Substitutions in a minibinder against an SDR family oxidoreductase

An isoleucine at the end of a target helix stood out in this site, lying within reach of two binder helices and a loop. The target was an SDR family NAD(P)-dependent oxidoreductase from Actinomycetes, possibly a single domain of it, and the binder had 65 residues.

Target sequence: MDGVNDTKTALVTGANKGIGLAIARGLGSIGFTVAVGARDEKNREKAVEELRAAGVDAFGVALDVTSEDSVAAAAKGLDRLNVLVNNAGIGGKLDGGAQDPTTLDLDVLRTVLDTNVFGVVRVTNAMLPLLREAESPRIVNVSSNMGSLKLRTGPVLAAYAPSKTMLNSITVQYARVLADTNVIINAS

Starting binder sequence: MSLSEKDLRPIREYIDEMRAKPKNDETIEDVYLFVVLMVALADEDENDEVREEAFKLYYEYKNSN

Computed backbone of the complex, before any changes:
């Protein structure tokens, strides 16, 4: 096996739809084998079929970022990993002022943080052994302008927006710890 | 195909796909995110030409009517 494109694998979490699926397709088009991380089997297999129809070398990975057992199983099932895209995330309840901080249901906040922040930590830590073995490994955390403390645009989202702020902060801490390794991490 | 053309093609194709949809703040953010990610991940050799052209494509999308 010459290894030009067959030795590089990217895992995209939450890759069954939307921007995650688009990222998976884009990575495939530039030569990555793409692991489609998603929790629902039907949606995951549909995404894999769609990517394969577009010429992407894709396969499915059952992955619930809120479950340590699921994350561990996903890591164990991978032979290699060059790129990790932490895209899985939820907005929480977005309608009807559900995220007004003065009336916020803290279960909404907990649920959003568990996916958007804790889930990123679970997946990242589980995949680090594979990433450390790769040549030029990369971790990209999918964030949002709503996580900016300087921007005052968009709706009031007291669970989602802070989750992206926290993700940005944790990304900085990973970058500091990994600075003397070959692993490069950033937030987009 | 040159390295710059290989890296830019998925970006052009995605932006063309997004132009077929109604443009709003969410699609603008999605295109920005896609461009940033693809530039960061496309090639180990940092290529200023690819980065500059990719962001030109983003701004043409963002500023179009």
């Amino acid at each position: 096996m010459d290894g030009v494109n067959d030795t590089k694998t990217a895992l995209v979490t939450g890759a069954n739809k939307g921007i995650g699926l688009a990222i998976a397709r884009g990575l495939g088009s530039i030569g990555f084998t793409v692991a489609v991380g998603a929790r629902d089997e039907k949606n995951r297999e549909k995404a894999v079929e769609e990517l394969r129809a577009a010429g992407v070398d894709a396969f499915g990975v059952a992955l619930d970022v809120t479950s340590e057992d699921s994350v561990a199983a996903a890591a164990k099932g991978l032979d290699r990993l060059n790129v990790l895209v932490n895209n899985a995330g939820i907005g929480g309840k977005l309608d009807g002022g559900a995220q007004d901080p003065t009336t916020l249901d803290l279960d909404v906040l907990r649920t959003v943080l568990d996916t958007n922040v804790f889930g990123v930590v679970r997946v990242t830590n589980a995949m680090l052994p594979l990433l450390r073995e790769a040549e030029s490994p990369r971790i990209v955390n999918v964030s949002s302008n709503m996580g900016s403390l300087k921007l005052r645009t968009g709706p009031v989202l007291a669970a989602y927006a802070p989750s992206k702020t926290m993700l940005n902060s944790i990304t900085v801490q990973y970058a500091r710890v990994l600075a003397d390794t070959n692993v490069i991490i950033n937030a987009s | 195909m040159s390295l710059s053309e290989k890296d830019l093609r998925p970006i052009r194709e995605y932006i063309d796909e997004m132009r077929a949809k109604p443009k709003n703040d969410e699609t603008i953010e999605d295109v920005y995110l896609f461009v940033v990610l693809m530039v960061a991940l496309a090639d180990e050799d940092e290529n200023d030409e690819v980065r500059e052209e990719a962001f030109k494509l983003y701004y043409e999308y963002k500023n179009s009517n």

All structures and outcomes here were computed, not measured, and real binding may differ. Each variant was made from the best binder so far, called the parent sequence, and compared with it.

P10A replaced Pro10 in the binder's first helix, which grazed target Gly26, Ser29 and Ile30. Predicted affinity decreased sharply. The variant could not be placed reliably on the target, and proline's light contacts did not explain so large a loss.

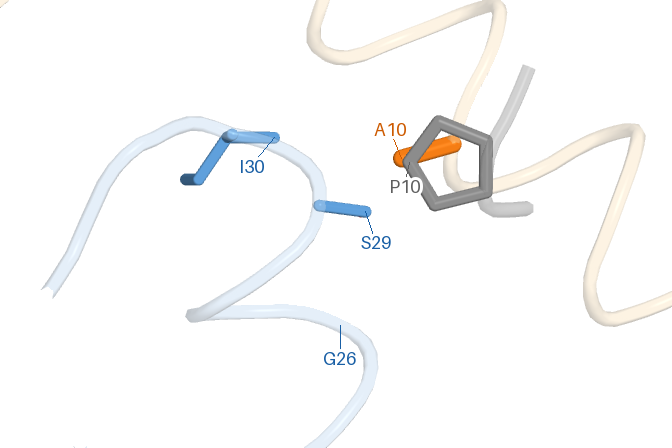
P10A beside target Gly26, Ser29 and Ile30, with the old side chain gray, the new one orange and target residues blue. The close-ups each come from a single predicted structure, whose polar contacts are dashed; only those that persist from model to model count as bonds in the text.

A42P changed a loop alanine just past the binder's second helix, in slight contact with target Ile30. The variant was far inferior by the score, and its binding position was uncertain. Proline may have restricted a backbone turn that the loop needed.

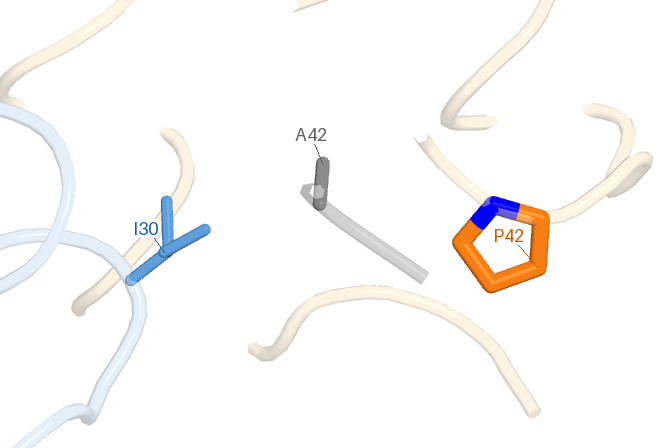
A42P laid onto the parent's pose, near target Ile30.

L37F altered a second-helix leucine that rested against target Ile23 and Val140. A large decrease in predicted affinity followed. No dependable complex emerged, perhaps because the ring was too bulky for the space between the target's helix and strand.

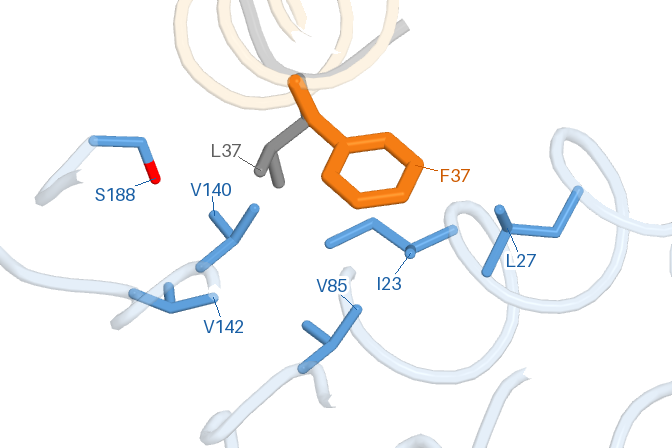
L37F among target Ile23, Leu27, Val85 and Val140.

P10S, M38F and L41M came together. Binder Pro10 skimmed the target helix, Met38 lay against target Gly26 and Ile30, and Leu41 met target Leu27, Val83, Arg138 and Val140. The combination was far inferior by the score and had no reliable placement. Crowding at position 38 was plausible, but no single substitution could be blamed.

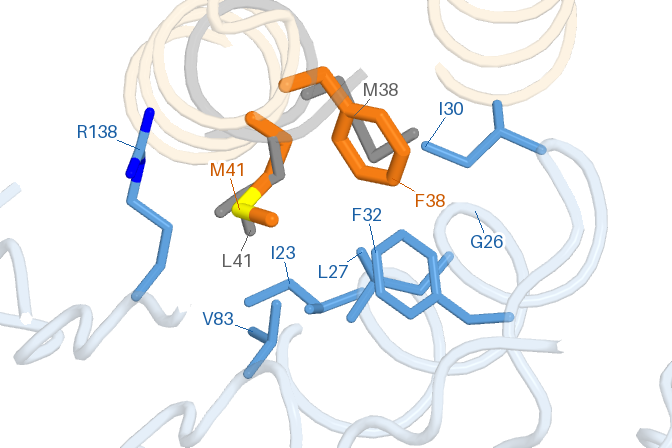
L41M and M38F near target Gly26, Leu27, Ile30 and Val83.

P10N, E17H and M38Y changed the same binder proline and methionine, along with first-helix Glu17, which formed a salt bridge with target Arg25. Predicted affinity fell steeply, and the modelled complex was uncertain. Loss of the charge pair or the added ring could each have contributed.

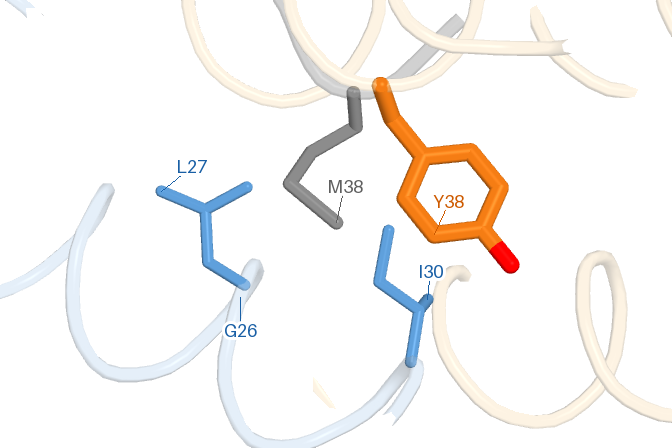
M38Y beside target Gly26, Leu27 and Ile30.

F34W enlarged a second-helix phenylalanine that covered target Ile19, Ala22 and Ile23. By the score, this variant was far inferior. It found no convincing pose, possibly because the indole could not fit so close to the target helix.

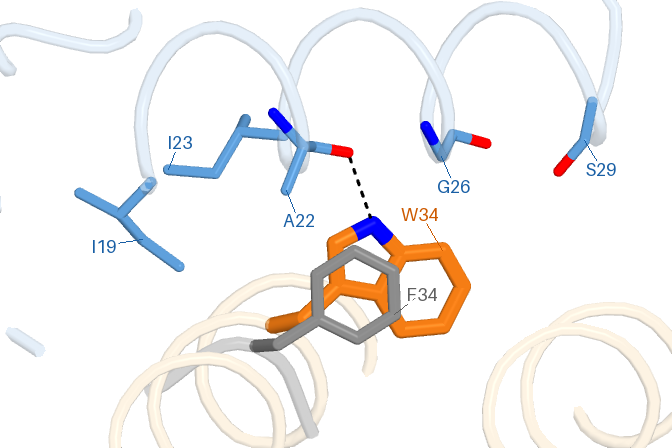
F34W beside target Ile19, Ala22 and Ile23.

D7I replaced a first-helix aspartate that had no consistent target contact. Predicted affinity increased, and the variant became the parent sequence. Binder Ile7 lightly touched target Ile30, suggesting that a nonpolar side chain suited this edge better than a carboxylate.

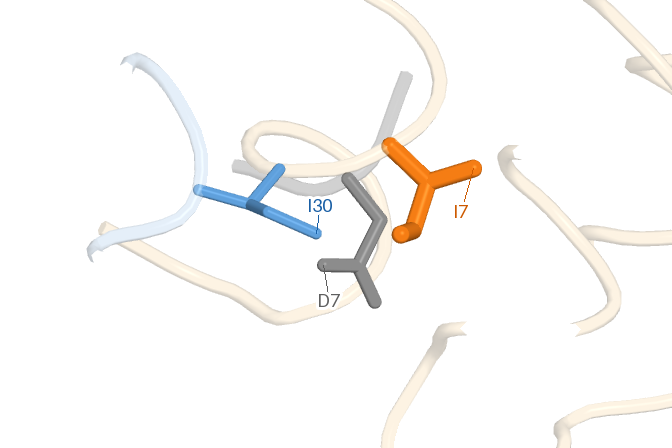
D7I near target Ile30.

D30W changed the binder's second-helix Asp30, which lay against target Ile19. The result was inferior by the score. Tryptophan met the same isoleucine and gained no other partner, so the contacts left the decrease unexplained.

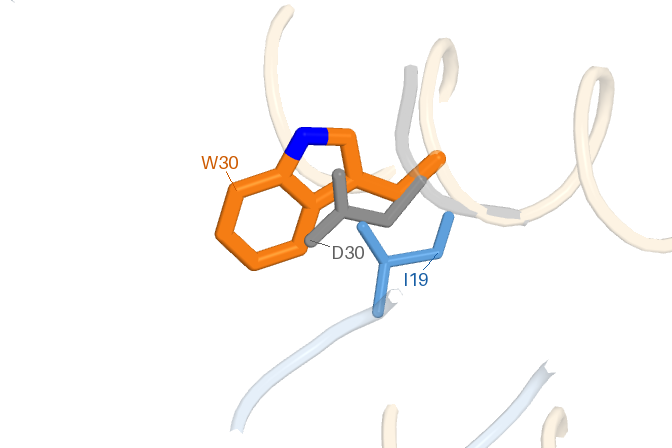
D30W beside target Ile19.

E44Y replaced a binder loop glutamate that, in this parent, hydrogen-bonded to target Ser136. Predicted affinity was essentially unchanged, and the substitution was not kept. Tyrosine brushed target Lys8, Phe32, Ser136 and Arg138, perhaps trading one modest interaction for several faint ones.

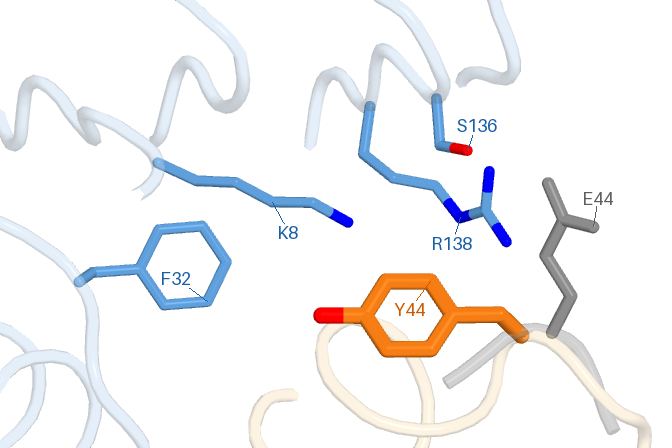
E44Y among target Lys8, Phe32, Ser136 and Arg138.

P10A was then made in the parent carrying Ile7, where binder Pro10 only grazed target Ser29. This time predicted affinity increased, and Ala10 was carried forward. It lightly touched target Ser29 and Ile30, while binder Val36 gained contact with target Ser188 and binder Phe34 lost target Ile19. Alanine generally suits a helix better than proline, but that alone could not explain the opposite outcomes. The backgrounds differed only by D7I, so the benefit apparently depended on that neighbor.

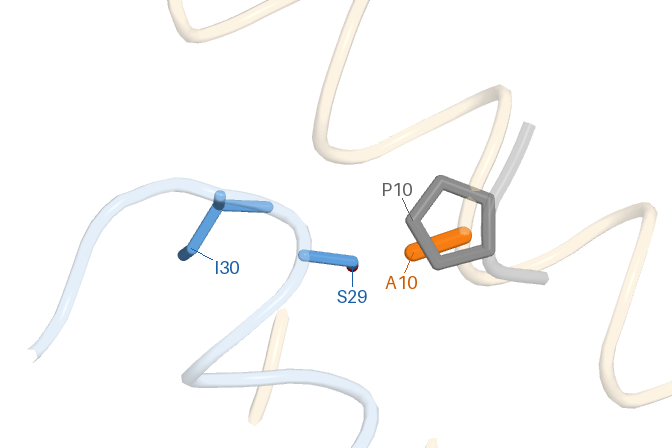
P10A beside target Ser29 and Ile30.

E17D, E29V and L41K altered three binder contacts: Glu17 paired with target Arg25, second-helix Glu29 hydrogen-bonded to target Ser144 and the Asn145 backbone, and Leu41 touched target Val83. The variant was far inferior by the score. The binder adopted a different pose, with Asp17 lacking a steady partner, Val29 against target Phe32, and Lys41 making a backbone hydrogen bond with target Asn145. Disturbing polar and nonpolar anchors together probably undid the original orientation.

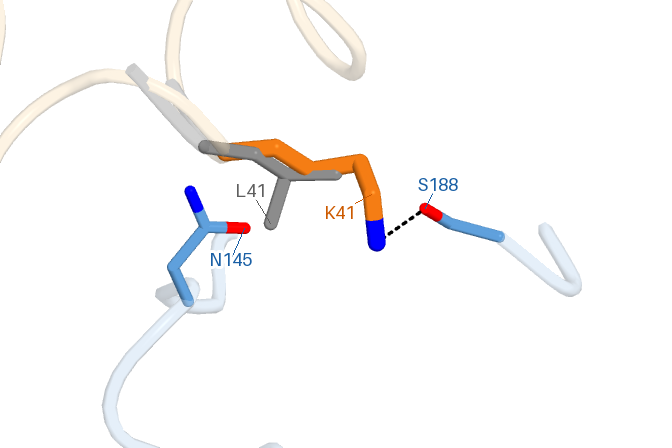
L41K near target Asn145 and Ser188, with the old binder laid onto the new pose.

E29S, L33E and L41R changed the same binder Glu29 and Leu41, plus second-helix Leu33, which contacted target Val142 and Ser188. Predicted affinity decreased greatly. Binder Ser29 lost the hydrogen bonds, Glu33 lay against target Ile19 and Ser188, and Arg41 met target Ile30 and Val83 close to the positive Lys8 and Arg138. Binder Leu37 gained target Leu27. Lost bonds, charge on nonpolar surface and repulsion were all plausible costs.

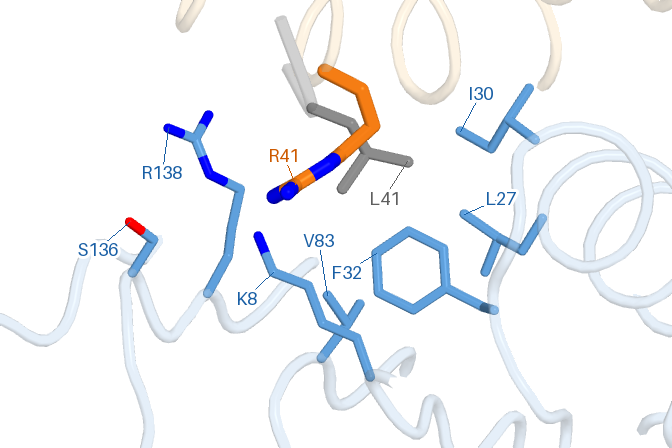
L41R among target Lys8, Ile30, Val83 and Arg138.

L37A shortened the binder leucine then touching target Ile23, Val85 and Val140. It proved superior by the score and entered the parent sequence. Ala37 retained only target Ile23, but binder Leu33 reached target Ile19, Met38 shifted from target Ile30 to Ile23, and Ala42 gained a backbone hydrogen bond to target Arg138. Together with L37F, this suggested that a small side chain let the helix settle more favorably.

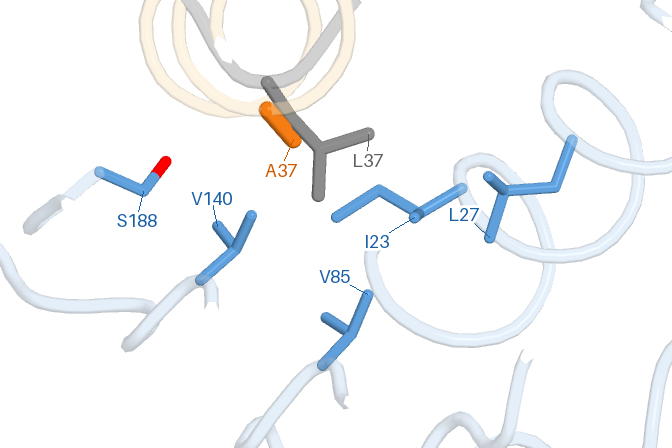
L37A among target Ile23, Val85 and Val140.

K6T, R9I and E29A were combined. In the binder's first helix, Lys6 leaned on target Ile30 and Arg9 hydrogen-bonded to the target Ser29 backbone, while binder Glu29 held target Ser144 and Asn145. Predicted affinity dropped sharply. Thr6 kept its contact, Ile9 and Ala29 had no steady partners, and binder Met38 moved back from target Ile23 to Ile30. The missing hydrogen bonds were a likely cause, although their contributions were not separated.

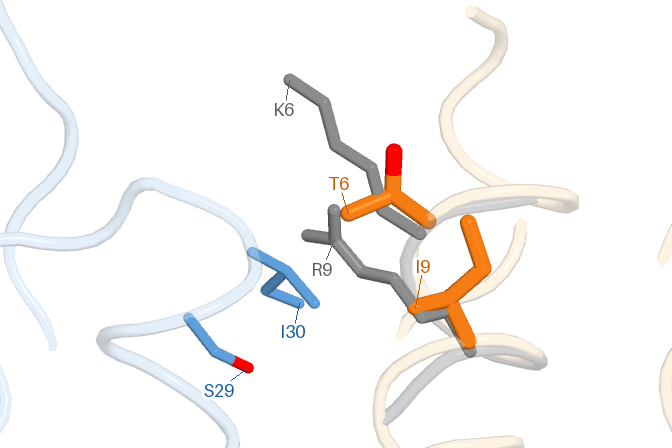
K6T and R9I near target Ser29 and Ile30.

E44P replaced the binder loop glutamate, by then resting against target Ile184. The variant was about level by the score and was not retained. Pro44 skimmed target Arg138 and Ile184, and binder Leu33 lost target Ile19. As with tyrosine, the position seemed tolerant.

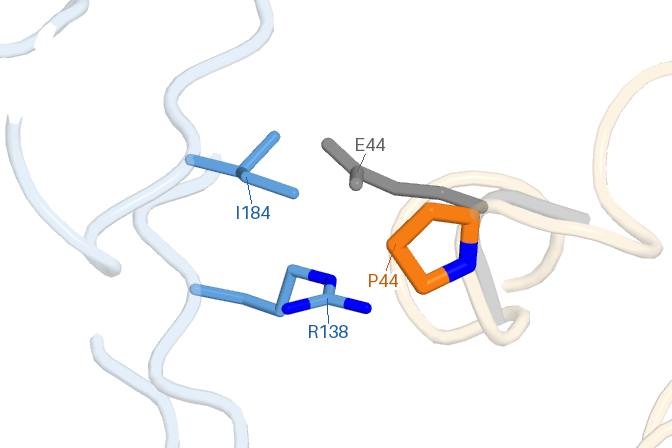
E44P near target Arg138 and Ile184.

M38L exchanged the binder methionine lying against target Ile23 and Gly26. Predicted affinity hardly moved, so methionine stayed. Leu38 kept only target Gly26, while binder Leu41 gained target Arg138, which may have balanced the loss.

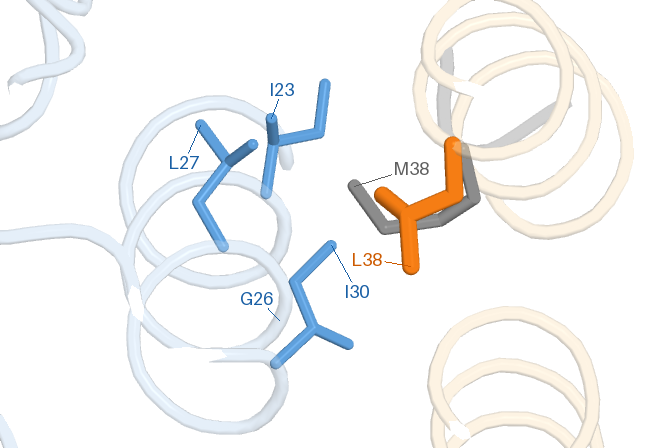
M38L beside target Ile23, Gly26, Leu27 and Ile30.

D43A removed a binder loop carboxylate in marginal contact with target Arg138. The variant was comparable by the score, and the parent sequence stood. Alanine made the same faint contact, implying that the charge contributed little.

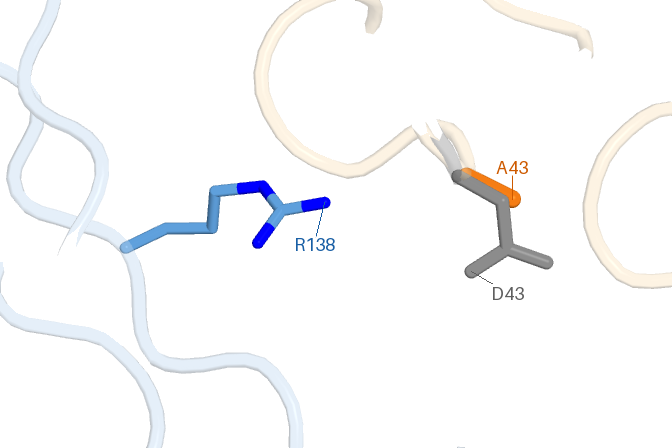
D43A near target Arg138.

L41V, D43P and N47M spanned that binder loop. Leu41 contacted target Leu27 and Val83, Asp43 grazed target Arg138, and third-helix Asn47 had no steady partner. Predicted affinity increased, and all three were kept. Val41 added target Phe32, Pro43 still grazed Arg138, and Met47 reached target Ala187. Binder Leu3 and Ile7 settled against target Ile30, and Met38 exchanged target Ile23 for Leu27. Binder Arg9 lost its hydrogen bond, and Leu33 lost target Ser188. Broader nonpolar contact and a stiffer loop may have helped, but no substitution was tested alone.

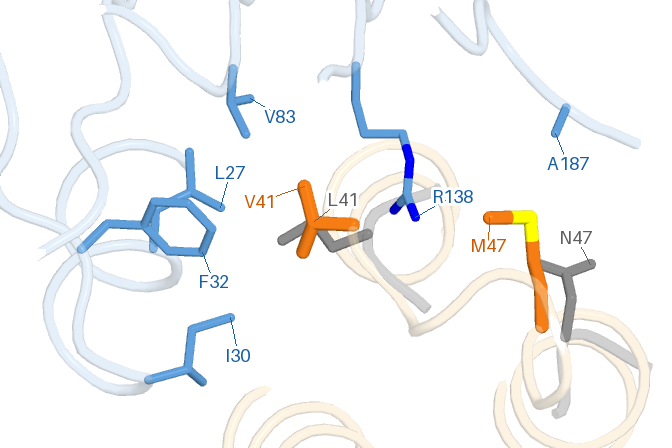
L41V and N47M near target Leu27, Phe32, Val83 and Ala187.

That variant was the best overall, carrying D7I, P10A, L37A, L41V, D43P and N47M. It was far superior to the start by the score, and its interface was predicted with confidence.

Final binder sequence: MSLSEKILRAIREYIDEMRAKPKNDETIEDVYLFVVAMVAVAPEDEMDEVREEAFKLYYEYKNSN

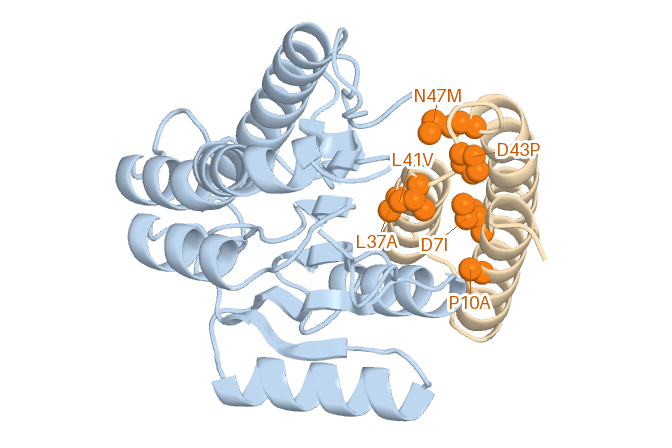
The final complex, with the target pale blue, the binder pale orange and side chains that differ from the start as orange spheres.

The predictions favored a binder with a nonpolar face of moderate bulk against the target helix from Ile19 to Ile30. Binder Leu33, Phe34, a small Ala37, methionine or leucine at 38 and an aliphatic residue at 41 formed its center. Binder Leu3, Lys6 and Ile7 gathered around target Ile30, with alanine at 10 favored only once Ile7 was present. At the edges, the best designs kept binder Glu17 for target Arg25 and binder Glu29 for target Ser144 and Asn145, although neither glutamate was changed alone. In the final model, the binder backbone at 40 and 42 bonded to target Arg138 and Met47 extended the interface to target Ala187, while binder positions 43 and 44 had tolerated varied side chains.

The predictions disfavored tryptophan at binder positions 30 and 34, phenylalanine at 37 and proline at 42. On the weaker evidence of combined substitutions, they also disfavored aromatic rings at 38, negative charge at 33, positive charge at 41 and the loss of either anchoring glutamate.